User: The target is phosphinothricin N-acetyltransferase.

Target sequence: MEIISFGEEQFPEIAEIYRQGLETGNATFETSVPNWEHWDKSKLKHSRFAAVIDNTVVGWAALSGVSDRCVYGGVAEVSIYISNDHKGKGIGKALMSKLIEESEIHGIWTLQSGMFPENETTIALHRRAGFRIIGHREKIGKLGDTWRDTVIMERRSKTIGLN

Starting binder sequence: SRPITPEEYEKYAEHKIDQMEWALRKAEAYAGKSPRKSELYREVAELAKEMAEAFLALLPEEEVERMYEETMAKLDELAREMRAIN

Predicted starting complex, target first:
Amino acid sequence: MEIISFGEEQFPEIAEIYRQGLETGNATFETSVPNWEHWDKSKLKHSRFAAVIDNTVVGWAALSGVSDRCVYGGVAEVSIYISNDHKGKGIGKALMSKLIEESEIHGIWTLQSGMFPENETTIALHRRAGFRIIGHREKIGKLGDTWRDTVIMERRSKTIGLN
Amino acid sequence: SRPITPEEYEKYAEHKIDQMEWALRKAEAYAGKSPRKSELYREVAELAKEMAEAFLALLPEEEVERMYEETMAKLDELAREMRAIN
């Protein structure tokens, strides 16, 4: 398995994995996969990683802003998606490790992630990476006809943002 | 989007000073272990210092945005080289 930085060339494979996540109904409130232009604009320009096995993208991770002007701040939100066919192979751990390291180089001291509480696998992945649950949002939005809760997790770097 | 306030500029400068100090600590930690990584972290520190100075000088938002994009591209290159060492 290799972790690479990715761009537009890989986006068709990135988008397919994102679509798989949408189909689970347990990954996001989003109902459609954005095109490259919209996805690219919504994500930080750095810390964009894809996991590759046998020349096939099998997972990806990226960062986005959590508020206005957060790109100059030190807080970012994680998106991480793994192909359904490749779950349980340590891909999430490898992507998260690279994301954390790269984010610190770019001056980020706090990573946040939101997920549905039913997504136990991603919660466990985040806990193993040093995230903690900081909040539970009751029925914060609808997906289809169902009101859904979300859980917010956060990781504070122990090495940057100390002063 | 709304204009950045002087208070926000000061806050962003403080963030970049902290990043500079972090990078200098990393450079010191690698000095006896990997001279090349130590040098790369000093370059990270210099980039952070330049951004802090831009914020402290209250440069126009367009200029700060251009400098930030250039800085992110240089940090991406440094990060890639660091990964190649390990």

Reply: Every structure and outcome discussed here is a model's prediction, plausible but untested by experiment.

User: The first variant is W22Y. Trp22, in the binder's first helix, packs against target Glu104, Ile105, Thr159 and Ile160 and hydrogen-bonds to Thr159. How does tyrosine fare?

Reply: It underperforms the starting binder in silico. Tyr22 loses the Ile105 contact and the hydrogen bond, and farther away, binder Ile4 and Tyr12 leave target Tyr72. The smaller ring probably cannot span this patch as the indole does.

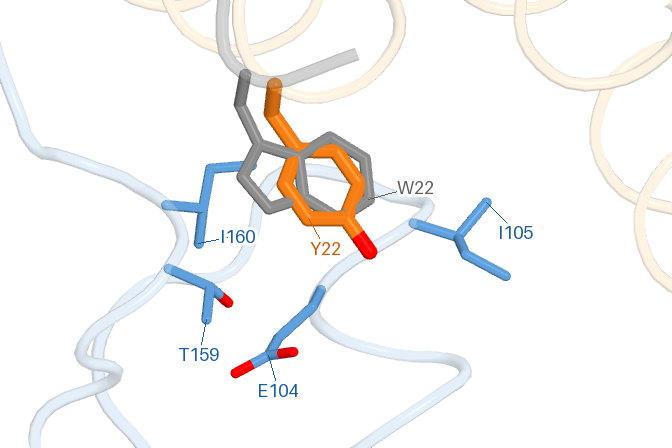
W22Y beside target Glu104, Ile105, Thr159 and Ile160, with the old side chain gray, the new one orange and the target's residues blue. These views use one predicted model apiece and draw its polar contacts as dashes; the discussion ignores those that don't recur across predictions.

User: What about E61K? Glu61, in the binder's third helix, has no steady contact with the target.

Reply: The swap is computed to be unfavorable. Lys61 finds no partner either, and binder Ile4 and Val64 lose their packing on target Tyr72. Repulsion from the target's nearby Arg69 may contribute, though no direct contact shows it.

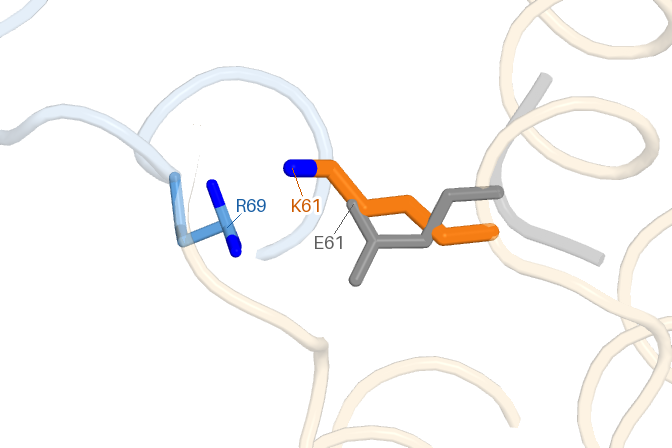
E61K with target Arg69.

User: And F55H/R83S? Phe55, in the binder's second helix, packs on target Tyr72. Arg83, in the third, hydrogen-bonds to target Ser5 and forms a salt bridge with Glu102.

Reply: This variant scores far below the starting binder, and the model cannot place it reliably. A more polar ring beside Tyr72 could be costly, as could removing arginine's interactions, but the two effects cannot be separated.

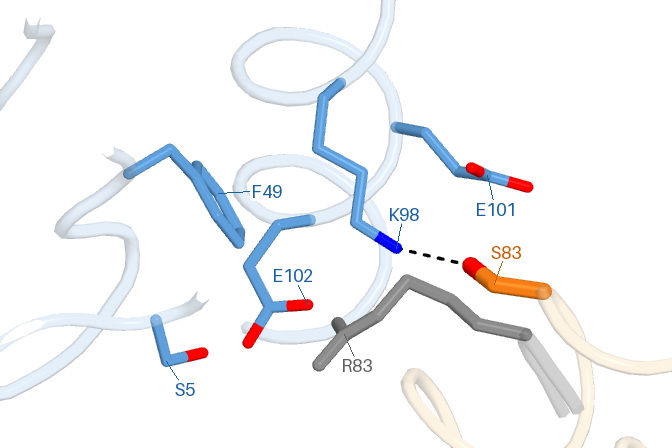
R83S with target Ser5, Phe49, Lys98, Glu101 and Glu102.

User: E61Y/A79R changes the binder's unpartnered Glu61 along with Ala79, which rests against target Ile105. What happens?

Reply: It is expected to be a much weaker binder, with no dependable docked structure. Arginine may be too bulky for the space alanine occupies, although Tyr61 could share the blame.

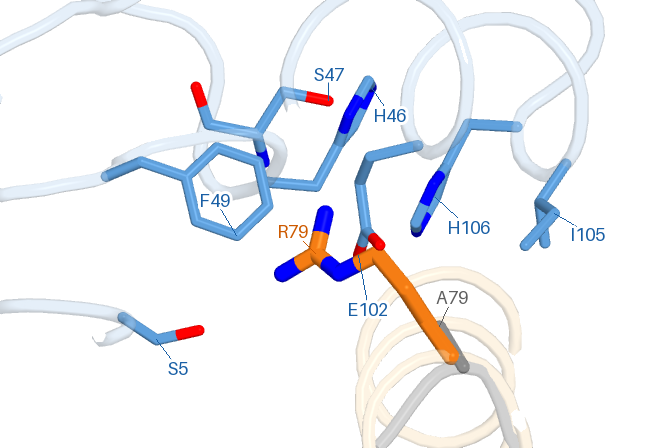
A79R, laid onto the earlier design's pose, with target Ser5, His46, Ser47, Phe49, Glu102, Ile105 and His106.

User: In Q19H, the old first-helix glutamine hydrogen-bonds to the backbone of target Ile105 and packs on Gly107 and Ile160. What does histidine do?

Reply: It is predicted to boost binding, so this variant becomes the parent sequence, the design that further swaps build on and are compared with. His19 keeps those contacts, adds a hydrogen bond to the target's Gly107 backbone and packs on His106. A rigid ring with polar nitrogens seems well suited to this exposed backbone at the end of a target helix.

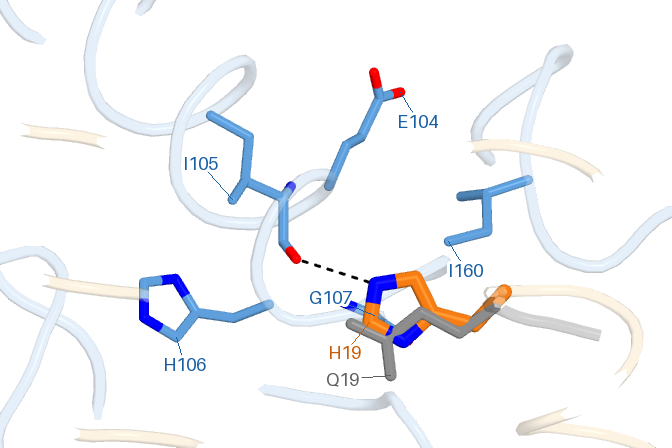
Q19H with target Glu104, Ile105, His106, Gly107 and Ile160.

User: How about H15N/D18G, in the same binder helix? His15 packs on target Trp109, while Asp18 hydrogen-bonds to the backbone of target Gly161, Leu162 and Asn163, and to the Asn163 side chain.

Reply: The pair outperforms the parent sequence in silico, and both swaps are kept. Asn15 packs on target Gly73 as well as Trp109, while Gly18 only grazes Ile160 and Gly161. Binder Tyr12 now reaches target Gly73, and Glu61 forms a salt bridge with target Arg69, though Tyr68 loses a hydrogen bond to the target's Val71 backbone. Smaller side chains may let the binder settle differently, offsetting the lost bonds, but neither swap can be credited alone.

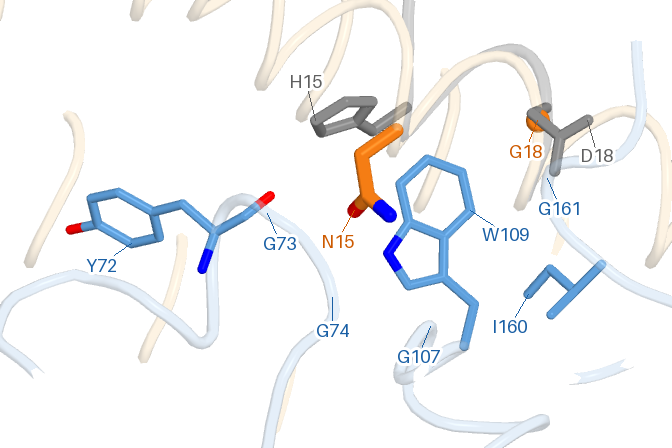
H15N/D18G with target Tyr72, Gly73, Gly74, Gly107, Trp109, Ile160 and Gly161.

User: Binder Tyr12, also in the first helix, now lies against target Tyr72 and Gly73. What does Y12M do?

Reply: It scores below the parent sequence. Met12 holds on to Tyr72 but loses Gly73. A broad, flat ring likely covers this target loop better than a flexible chain.

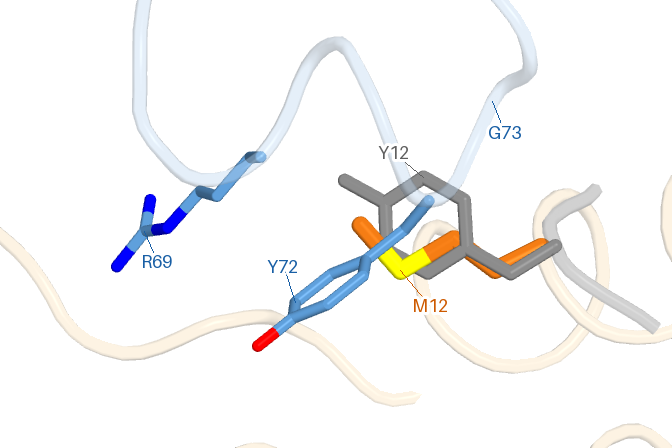
Y12M with target Arg69, Tyr72 and Gly73.

User: Tyr68, in the binder's third helix, packs on target Val71 and Tyr72. How does Y68H compare?

Reply: It is predicted to diminish binding. His68 touches both residues and even adds a hydrogen bond to the Val71 backbone. Presumably that does not make up for a smaller, more polar ring on a hydrophobic patch.

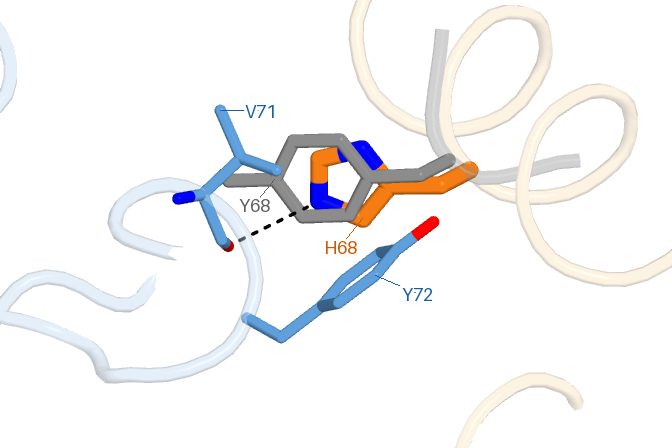
Y68H with target Val71 and Tyr72.

User: And Y68R, replacing that same tyrosine against target Val71 and Tyr72?

Reply: Arginine is computed to be strongly unfavorable, and the binder's placement becomes uncertain. Together with the histidine result, this suggests that the site prefers a large, uncharged aromatic residue.

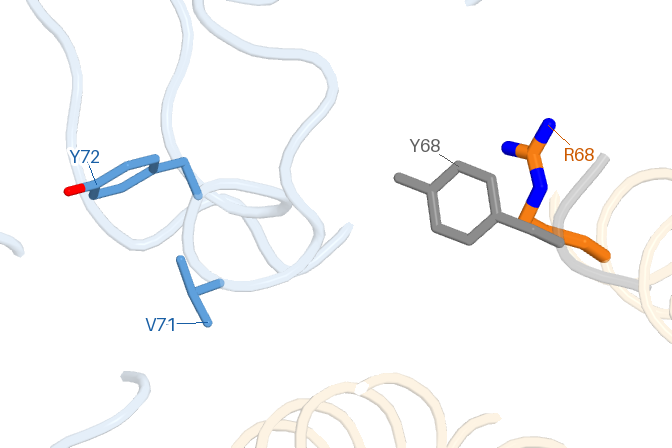
Y68R with target Val71 and Tyr72.

User: What of K16P/E65Q? Lys16, in the binder's first helix, just brushes target Gly107, and Glu65, in the third, hardly meets target Tyr72.

Reply: The variant underperforms badly in silico, leaving no trustworthy complex. Proline lacks the backbone NH that a helix relies on and may distort the one carrying His19 and Trp22. That makes it the likelier cause, though E65Q is not cleared.

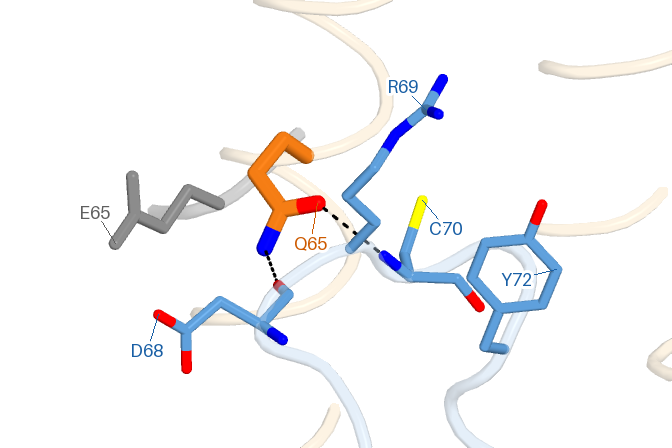
E65Q with target Asp68, Arg69, Cys70 and Tyr72.

User: Leu75, in the binder's third helix, packs on target His106. What is the prediction for L75K?

Reply: A much weaker binder is expected. Lys75 still packs on His106 and hydrogen-bonds to its backbone, but binder Met72 loses contact with that histidine. Putting a charge into a sheltered, hydrophobic spot probably costs more than the new bond returns.

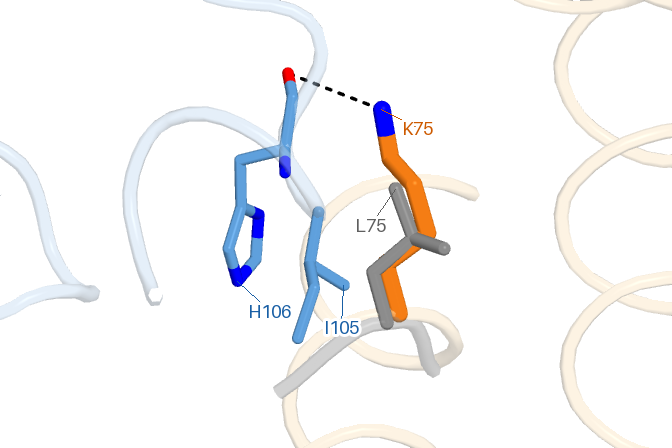
L75K with target Ile105 and His106.

User: Take E61Y/D76N, both in the binder's third helix. Glu61 pairs with target Arg69, and Asp76 shares a backbone hydrogen bond with target His106 while sitting near the like-charged Glu102.

Reply: This variant scores below the parent sequence. Tyr61 trades the salt bridge for packing on target Arg69 and Tyr72, while binder Val64 loses Tyr72. Asn76 packs on target His46 and hydrogen-bonds to His106. Losing the salt bridge may outweigh any relief of repulsion, but either swap could be responsible.

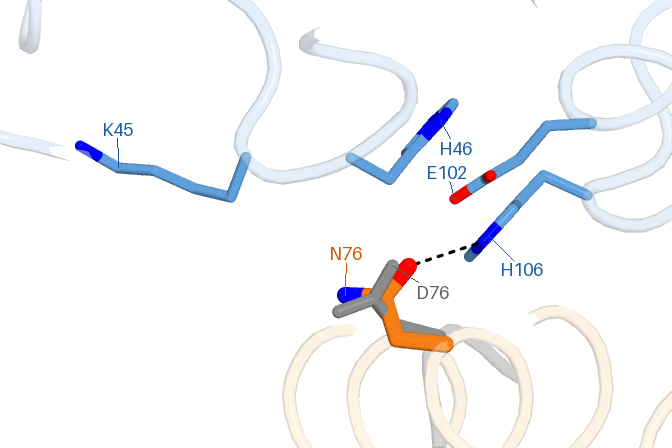
D76N with target Lys45, His46, Glu102 and His106.

User: How about W22F/A79P? Binder Trp22 spans target Glu104, Ile105, Thr159 and Ile160, bonding to Thr159, and binder Ala79 touches Ile105 too.

Reply: The pair is predicted to diminish binding sharply, and no clear binding mode emerges. Phenylalanine cannot donate the indole's hydrogen bond, and proline may kink the third helix. Either could do the damage.

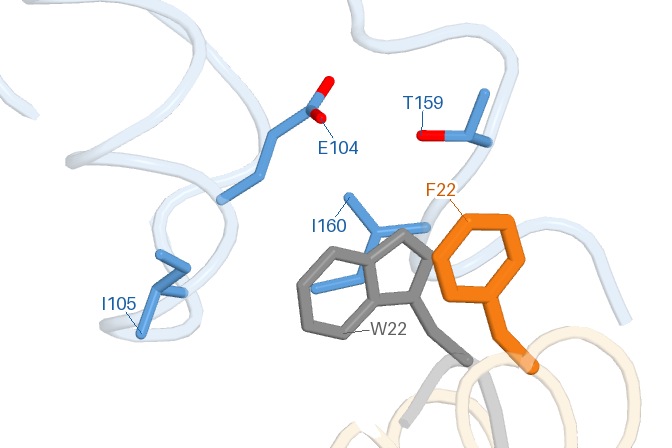
W22F, laid onto the earlier design's pose, with target Glu104, Ile105, Thr159 and Ile160.

User: And N15Q/D76L? Binder Asn15 packs on target Gly73 and Trp109, and Asp76 has its bond to target His106, close to Glu102.

Reply: It scores far below the parent sequence. Gln15 keeps only Trp109, and Leu76 packs on target Lys45, His46 and His106 without the hydrogen bond. Binder Tyr12, Glu61 and Met72 lose target Gly73, Arg69 and His106, respectively. One or both bulkier side chains may be nudging the binder out of position.

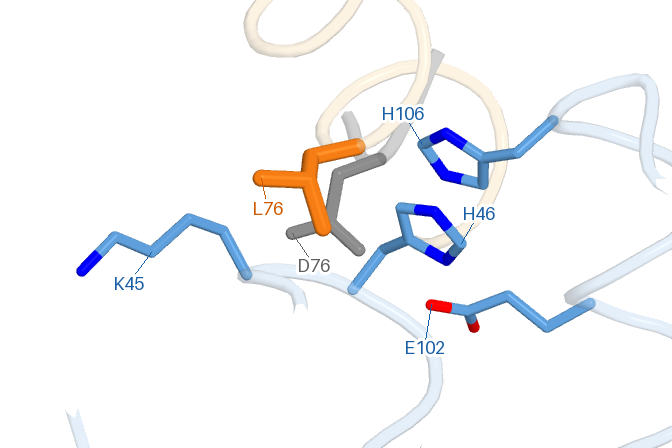
D76L with target Lys45, His46, Glu102 and His106.

User: What does E21N/R83D do? Glu21, in the binder's first helix, makes only glancing contact with target Asn163. Arg83 hydrogen-bonds to target Ser5 and pairs with Glu102.

Reply: It is expected to be a stronger binder, and both swaps are carried forward. Asn21 hydrogen-bonds to the target's Asn163 backbone. Asp83 forms a salt bridge with target Lys98, and binder Arg80 takes over the one with Glu102, although each also lies near a like charge. Binder Met72 gains a backbone hydrogen bond with target His106. The rearranged charge pairs may help, but so may Asn21.

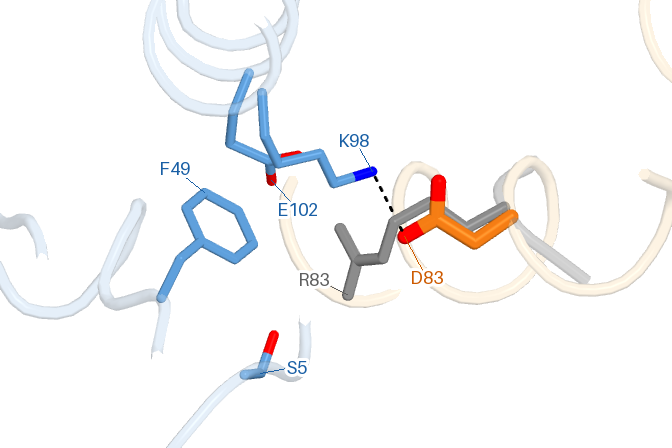
R83D with target Ser5, Phe49, Lys98 and Glu102.

User: Which design is best overall?

Reply: That last variant, carrying H15N/D18G/Q19H/E21N/R83D. It scores far above the starting binder, and its interface is modelled with confidence.

Final binder sequence: SRPITPEEYEKYAENKIGHMNWALRKAEAYAGKSPRKSELYREVAELAKEMAEAFLALLPEEEVERMYEETMAKLDELAREMDAIN

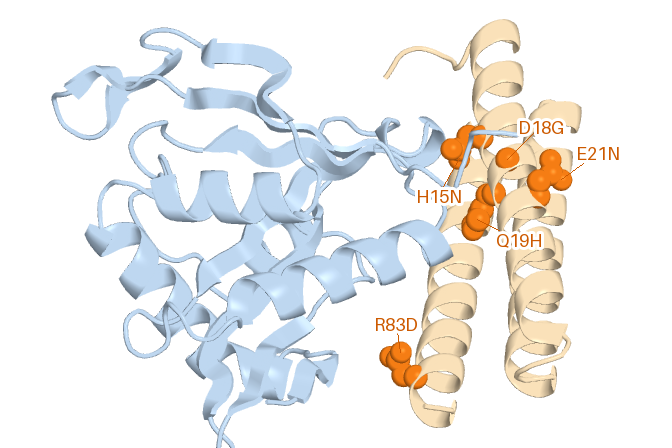
The final complex, with the target pale blue, the binder pale orange and the side chains that differ from the start as orange spheres.

User: So what does this target want from a binder?

Reply: The predictions favor hydrophobic, largely aromatic packing on the target's Val71, Tyr72 and Gly73 loop, supplied by binder Tyr12, Phe55, Val64 and Tyr68. Around target Glu104 to Gly107, Thr159 and Ile160, they favor binder Trp22 and His19, rings that both pack and hydrogen-bond. Nonpolar binder Met72 and Leu75 sit against target His106, with small Ala79 against Ile105.

At the edges, the preferred design has compact residues at binder positions 15, 18 and 21, and salt bridges from binder Glu61, Arg80 and Asp83 to target Arg69, Glu102 and Lys98, respectively. These features arose from paired swaps, so their individual value is uncertain.

The predictions argue against smaller rings at binder positions 22 and 68, methionine at 12, and positive charge at 61, 68 or 75. More tentatively, they discourage helix prolines, bulk at 79 and replacing Asp76. An extra hydrogen bond is no guarantee of improvement when it comes at the expense of hydrophobic packing.